Side-chain recognition between a nanobody and a Malikia spinosa endonuclease domain

The target was a PD(D/E)XK endonuclease domain-containing protein from Malikia spinosa, possibly one domain of it: MMADTVSAIRESSMIKSGALGELAAMKHFLSLGYEAYTAVTDSSTYDIILAKDGQLLRVEVKTTAARSRNNKGWVVHLKRVRPNKTQNKIHPFDSSRIDLLAVYITPLDRVVIFEARNLQQRSTLSILDGQLATLS

The starting binder was a nanobody (VHH) of 118 residues: EVQLVESGGGLVQPGGSLRLSCTASGMNIGLYTVGWYRQAPGNQRELAATISPNGSTTYADSVKGRFTISRDKNTVYLQMNSLKPEDTAVYYCHLTGPVIYGGRSEYWGQGTQVTVSS

Computed backbone of the complex, before any changes:
């Protein structure tokens, strides 16, 4: 299927990068034998819904090109910091709303999958080069 | 928080059959390559069979034609037929795959004993 999502992306590199991540994640899950669905609208609650063997899975997609400070892996930022009028507040990643986090590492053109329940309260996620080597 | 639970081991006569099961709590097992490994006393742990997320299977030569690995929903099975005394071992369920779970790339079960003797 030649979904023209790339040509519909705004000139912003963030929007283009996000759409590329969703396409890469969908390709990945299709190769694992899942049916994959995306919302028609831009404001869906989930990036991808997967179906297989009577099970539905809710997926959030993140993209990254950022190296870690020690240059030994990739970093994904999971939560948004919201300034509070009287104090700084950090809203942790709420992993209960999704089943899977798919991370597209743009320079590698590679998707890595995490089960969201084990990412509770994280602000960042690191994917080490050594971990990537063992996943192939 | 990931726990792999093996079951179905036991004592069986030569020529008999057993069916091992592996279930995982806290993860979707279908996203992993699942393997059954075995370790006889005094030996290194060795691979017997695998099943990938897409359903592809592999078998060690010593078990081909006698063992069948399969997956149904969140359970992986090892059907062991025509069992021999040489199959006596602790059998371990093992998960690896593209999913990094808690920062780890593989998980092991506690093992289930299979004993083949008359």
């Amino acid at each position: 299927m030649m979904a023209d999502t790339v040509s519909a992306i705004r000139e912003s590199s963030m929007i283009k990068s996000g759409a590329l991540g969703e396409l890469a994640a969908m390709k990945h899950f299709l190769s694992l034998g899942y049916e994959a669905y995306t919302a028609v609208t831009d404001s869906s609650t989930y990036d991808i819904i997967l179906a297989k063997d009577g099970q539905l899975l809710r997926v959030e997609v993140k993209t990254t090109a950022a190296r870690s400070r020690n240059n030994k892996g990739w970093v994904v930022h999971l939560k948004r910091v919201r300034p509070n009028k009287t104090q700084n507040k950090i809203h942790p990643f709420d992993s209960s709303r999704i089943d899977l986090l798919a991370v597209y590492i743009t320079p590698l053109d590679r998707v890595v999958i995490f089960e969201a329940r084990n990412l509770q309260q994280r602000s960042t996620l690191s994917i080490l080069d050594g971990q990537l080597a063992t996943l192939s | 928080e990931v726990q792999l639970v093996e079951s179905g081991g036991g004592l069986v006569q030569p020529g008999g059959s057993l069916r091992l099961s592996c279930t995982a709590s806290g993860m979707n097992i279908g996203l992993y390559t699942v393997g059954w490994y075995r370790q006889a006393p005094g030996n290194q742990r060795e691979l017997a069979a695998t099943i990938s997320p897409n359903g592809s299977t592999t078998y060690a030569d010593s078990v081909k034609g006698r063992f069948t690995i399969s997956r149904d929903k969140n359970t992986v099975y090892l059907q062991m037929n025509s069992l021999k005394p040489e199959d006596t071992a602790v059998y371990y369920c093992h998960l690896t795959g593209p999913v990094i779970y808690g920062g780890r790339s593989e998980y092991w079960g506690q093992g289930t004993q299979v004993t083949v003797s008359s």

The site centered on the target's strand from Arg110 to Glu115. Around it lay helical residues such as His28, Leu32 and Gln131, strand residues Tyr34, Lys52, Leu57 and Leu100, and loop residues including Asp53, Asn118, Leu135 and Ser136. Both chains are numbered sequentially, without an antibody numbering scheme. All complexes were modeled, and every binding outcome is a prediction drawn from them. The starting nanobody had no reliable placement on the target.

The first variant, G103T, put a branched side chain at the binder's Gly103 in CDR3, which had no assignable contacts. It was predicted to weaken binding. The complex remained uncertain, so no contact could explain the loss.

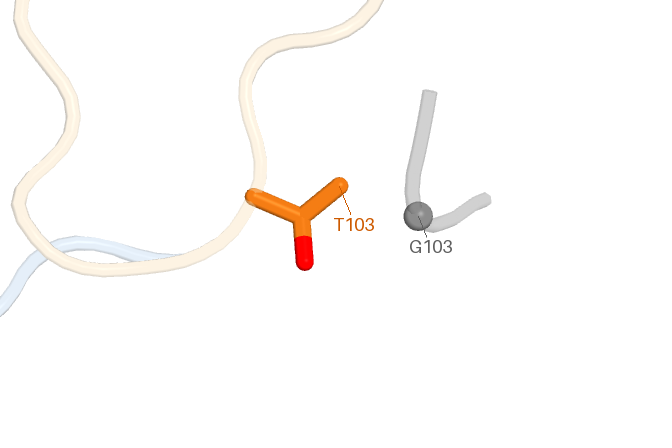
G103T, with the old binder overlaid on the new pose and no target residue near enough to draw; close-ups show the old side chain in gray, the new in orange and target residues in blue. Throughout, dashed lines are the polar contacts of just the one model drawn; the text counts only contacts that most of the models share.

G97E introduced a negative charge at Gly97 in CDR3, also without known partners. The predicted verdict was destabilizing for binding, and the nanobody still had no dependable position.

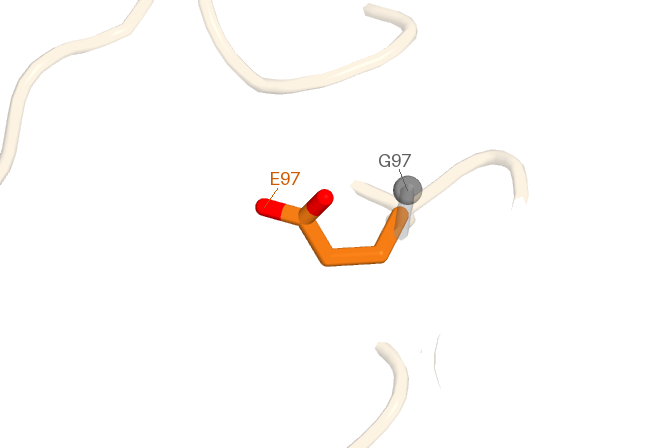
G97E, with the old binder overlaid on the new pose and no target residue within drawing range.

G97W placed a large aromatic ring at the same glycine. The forecast was weaker binding, again with an unresolved complex. Both replacements may have cost the loop the freedom that glycine allows.

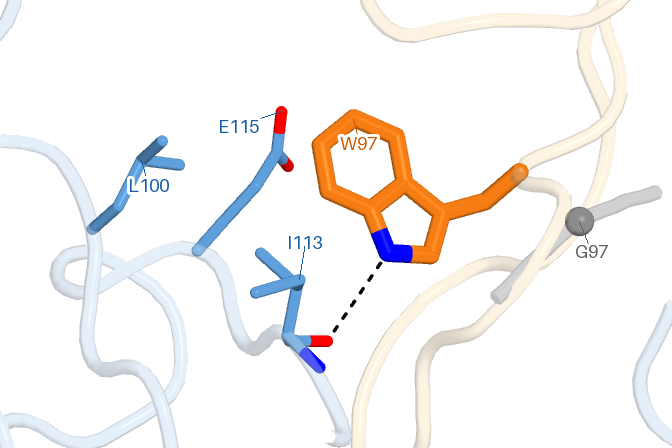
G97W with the target's Leu100, Ile113 and Glu115.

G103A added only a methyl group to Gly103. Binding was expected to be about on par with that of the starting design, which was retained. No trustworthy contacts emerged to show why alanine was tolerated better than threonine.

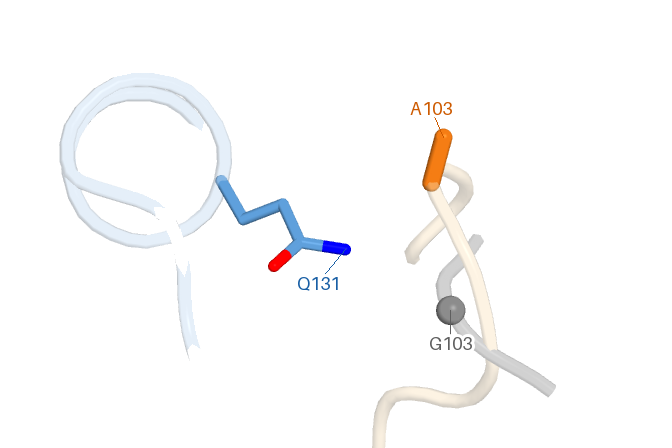
G103A with the target's Gln131.

S105P replaced Ser105 of CDR3, whose contacts were likewise unknown. Introduced into the starting design, it produced a predicted loss in binding. Proline restricts the backbone and removes a hydroxyl, but the uncertain model could not implicate either change.

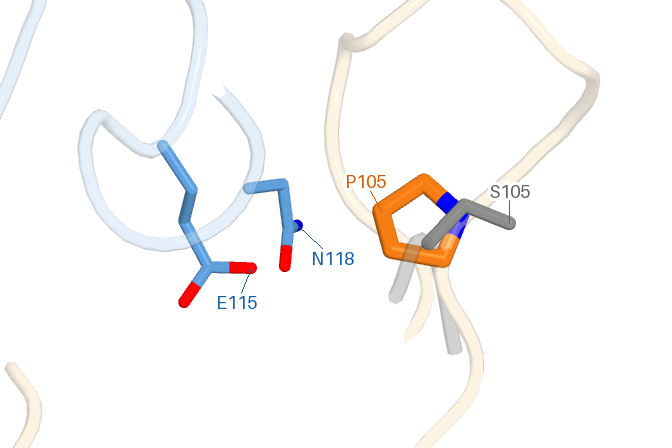
S105P with the target's Glu115 and Asn118, the old binder overlaid on the new pose.

G26N gave an amide side chain to Gly26 in CDR1, another residue without established partners. It left predicted binding essentially unchanged and the placement unsettled, and it was not kept.

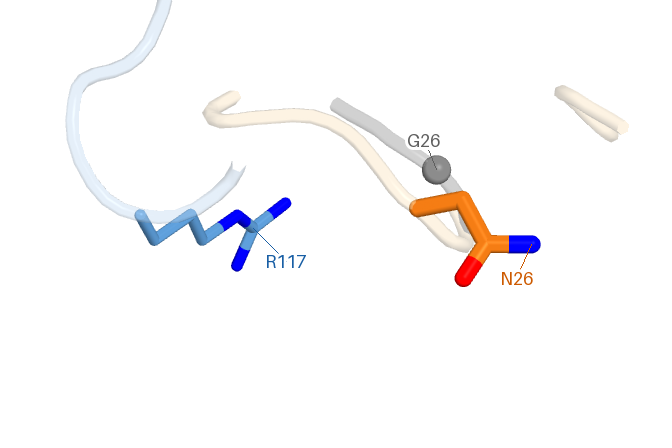
G26N with the target's Arg117, the old binder overlaid on the new pose.

Y101N exchanged Tyr101 in CDR3, which had no assignable contacts, for a smaller polar residue. The predicted verdict was strongly stabilizing, and this became the best design so far. The nanobody now had a credible pose, with Asn101 resting against the target's Glu115 and hydrogen bonding to its Asn118. A compact amide probably suited this polar spot better than a bulky ring.

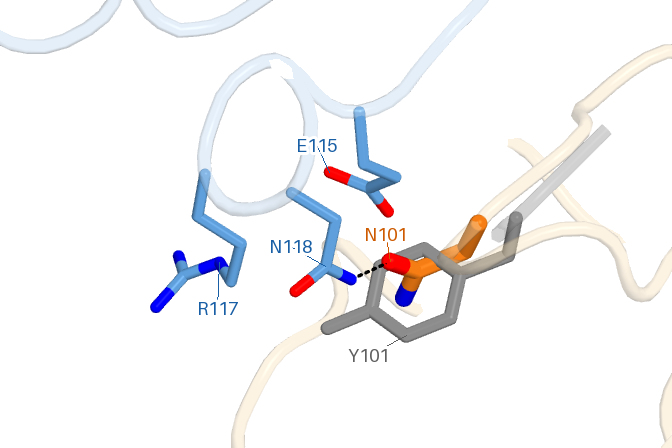
Y101N with the target's Glu115, Arg117 and Asn118.

Y32F, made on the Y101N design, removed the hydroxyl from Tyr32 in CDR1, which had hydrogen bonded to the target's Glu115. The forecast was much weaker binding. The model no longer placed the nanobody reliably. Since the ring remained, the hydroxyl's bond to the carboxylate was probably an important anchor.

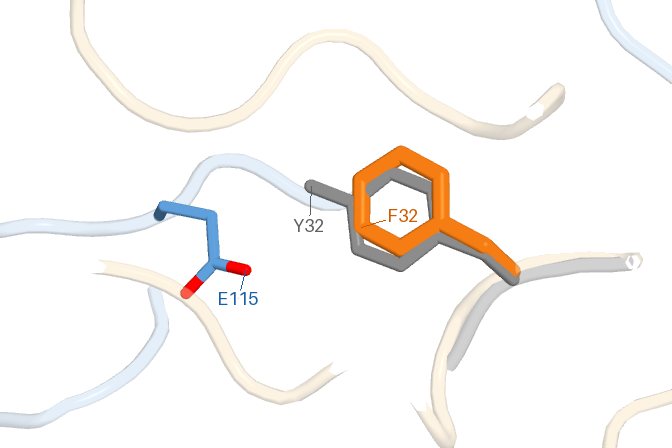
Y32F with the target's Glu115, the variant overlaid on the earlier design's pose.

G97W was next tried alongside Asn101, in a design where Gly97 just grazed the target's Leu135. Binding was expected to be far weaker than that of the best design so far. The defined pose disappeared, consistent with a position that needed glycine's small size or flexibility.

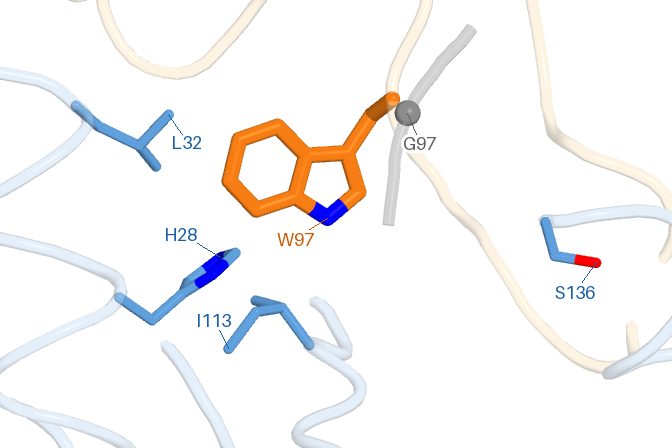
G97W with the target's His28, Leu32, Ile113 and Ser136.

I100F enlarged Ile100 in CDR3, which lay against the target's Val112, Phe114 and Leu135 and made backbone-to-backbone hydrogen bonds with its Ile113 and Glu115. The edit produced a predicted loss in binding. Phe100 kept all these contacts and also reached the target's Gln131, but the binder's Gly30 lost its backbone hydrogen bond to the target's Lys52. The larger ring may have shifted the nanobody at the expense of CDR1.

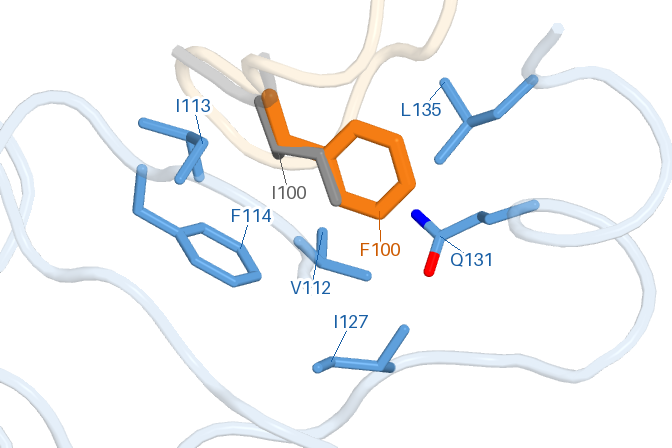
I100F with the target's Val112, Ile113, Phe114, Gln131 and Leu135.

L31W enlarged Leu31 in CDR1, which had nestled against the target's Tyr34 and Leu100. It was predicted to weaken binding greatly. No convincing complex remained, perhaps because the indole was too large for a hydrophobic niche that fitted leucine.

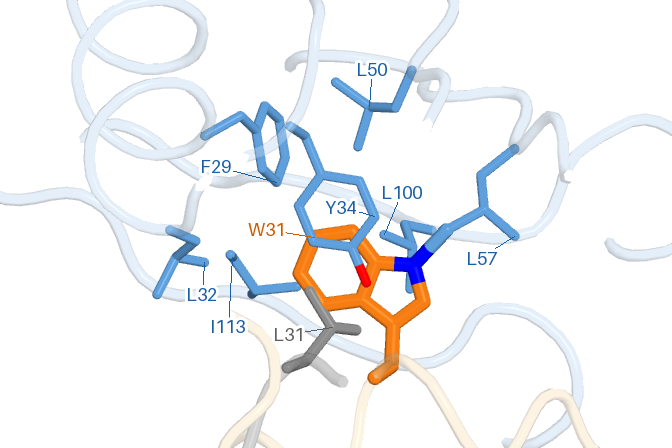
L31W with the target's Phe29, Tyr34, Leu57, Leu100 and Ile113.

I100Q put a polar amide in place of Ile100, on the patch formed by the target's Val112, Phe114 and Leu135. The predicted verdict was strongly destabilizing. The nanobody lost its defined placement. Glutamine could in principle make the same backbone bonds, so the likely fault was a polar group on a nonpolar surface, a worse mismatch than phenylalanine's bulk.

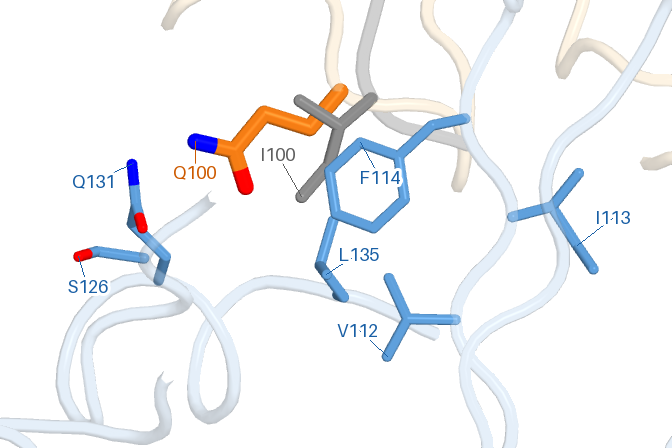
I100Q with the target's Val112, Phe114, Gln131 and Leu135.

N28H changed Asn28 in CDR1, which touched the target's Glu115 and hydrogen bonded to it through both backbone and side chain. The forecast was stronger binding, and the edit joined Y101N in the best design so far. The binder's His28 kept both bonds and extended its contact to the target's Leu57 and Asp99. The binder's Leu31 gained contact with the target's Ile113, while its Val99 lost contact with Glu115. The imidazole probably helped by adding surface while preserving the polar anchor.

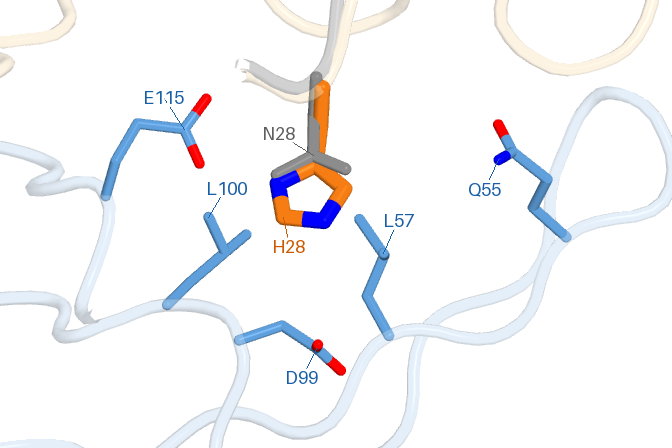
N28H with the target's Leu57, Asp99, Leu100 and Glu115.

G26A, made on N28H/Y101N, added a methyl group to Gly26, which only brushed the target's Glu115 and Arg117. Binding was expected to be weaker than that of the best design so far. Ala26 leaned on Arg117, but the binder's Leu31 and Ile100 lost their respective contacts with the target's Ile113 and Gln131. A gain at the rim may have disturbed packing in the center. The earlier neutral result for asparagine came from a design without a settled pose, and so said little about this fit.

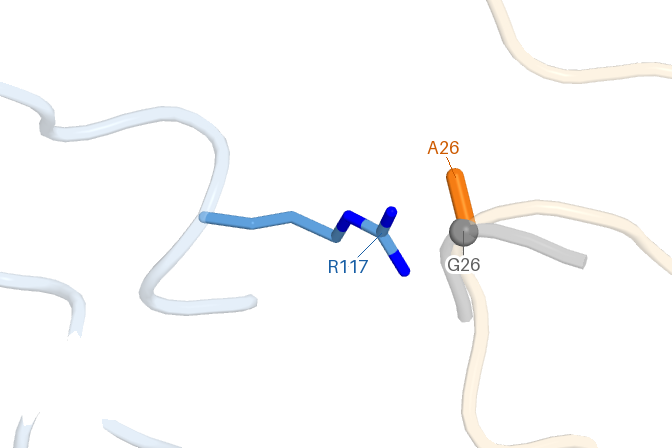
G26A with the target's Arg117.

N101F returned an aromatic ring to position 101, where asparagine touched the target's Glu115 and hydrogen bonded to its Asn118. It produced a large predicted loss in binding. Phe101 lay against Asn118 without that bond. The binder's Val99 regained contact with Glu115, but its Gly30 lost the bond to the target's Lys52, and its framework Arg71 lost a salt bridge to the target's Asp53. As with the original tyrosine, a ring seemed ill suited to this spot.

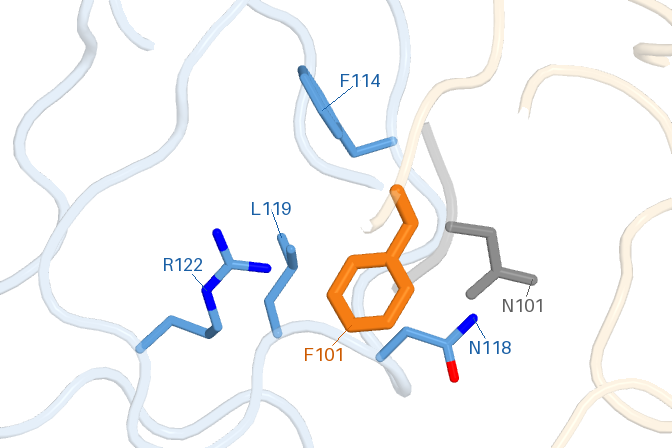
N101F with the target's Phe114, Asn118, Leu119 and Arg122, the old binder overlaid on the new pose.

Y32E placed a carboxylate where the binder's Tyr32 had hydrogen bonded to the target's Glu115. It was predicted to weaken binding. The nanobody adopted a different pose, in which Glu32 formed a salt bridge with the target's Lys52 but sat near the like charge of its Asp53. Neither glutamate nor phenylalanine would normally donate a hydrogen bond to Glu115, which may explain why both fell short of tyrosine.

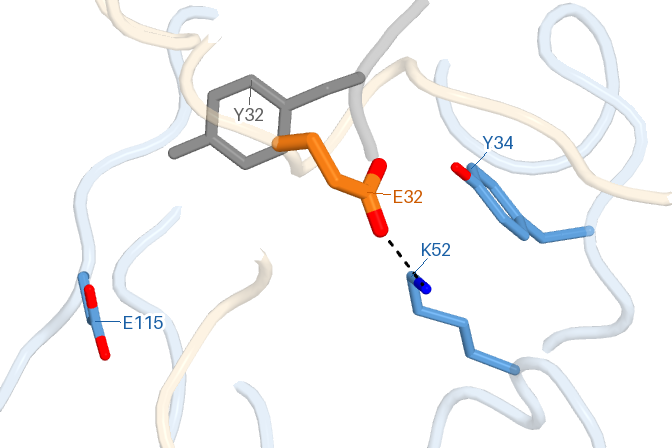
Y32E with the target's Tyr34, Lys52 and Glu115.

P98N replaced Pro98 in CDR3, which made only glancing contact with the target's His28, Ile113, Leu135 and Ser136. The predicted verdict was strongly stabilizing, and the edit was kept. Asn98 sat against the target's His28 and hydrogen bonded to it and to the backbone of Val111. It also formed a backbone-to-backbone bond with Ile113. The binder's Gly97 gained a backbone bond with the target's Ser136, although its Leu31 lost contact with Ile113. Proline lacks a backbone NH, so its removal probably let CDR3 pair more fully with the target strand while the amide found partners of its own.

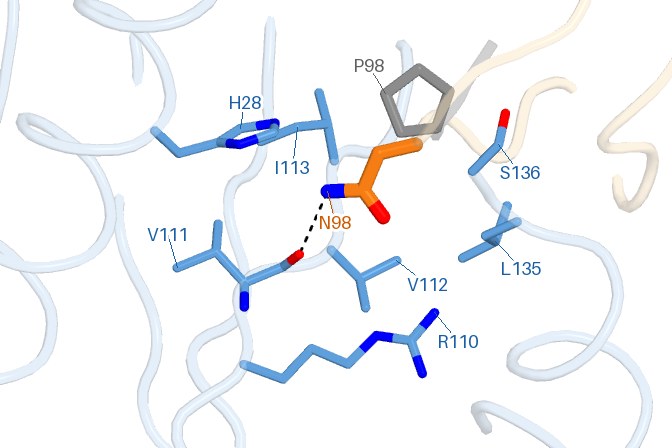
P98N with the target's His28, Val111, Ile113, Leu135 and Ser136.

The best design overall was N28H/P98N/Y101N, with a confidently modeled interface and far stronger predicted binding than the start: EVQLVESGGGLVQPGGSLRLSCTASGMHIGLYTVGWYRQAPGNQRELAATISPNGSTTYADSVKGRFTISRDKNTVYLQMNSLKPEDTAVYYCHLTGNVINGGRSEYWGQGTQVTVSS

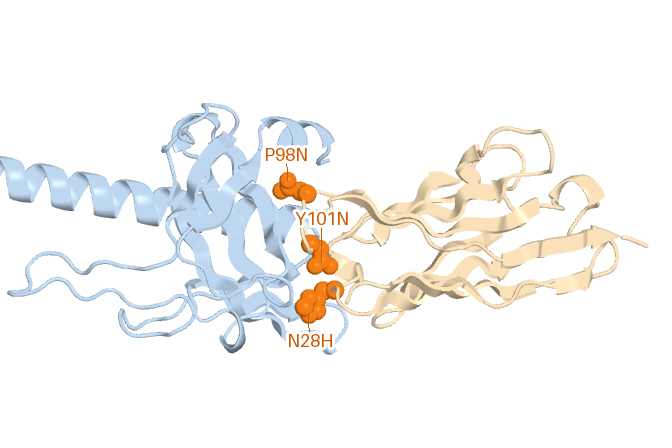
The whole final complex, with the target in pale blue, the binder in pale orange and the side chains that differ from the start as orange spheres.

For this target, the predictions favored a CDR3 that paired its backbone with the strand at Ile113 and Glu115. Along that loop they favored glycine at 97, asparagine at 98 and 101 to meet the target's His28 and Asn118, and a medium aliphatic side chain at 100 to cover its Val112, Phe114 and Leu135. In CDR1 they favored hydrogen-bond donors for the target's Glu115, namely histidine at 28 and tyrosine at 32, with leucine at 31 against its Tyr34 and Leu100. Supporting contacts, never edited directly, joined the binder's Gly30 to the target's Lys52, its Arg71 to Asp53, and its Pro53 and Asn54 to Leu32.

The predictions disfavored proline at binder position 98, aromatic rings at 101, a polar residue at 100, loss of the hydroxyl at 32, and added bulk at 26, 31, 97 or 100 in the docked nanobody. A new local contact was a poor guide to predicted binding when it came at the cost of established contacts elsewhere.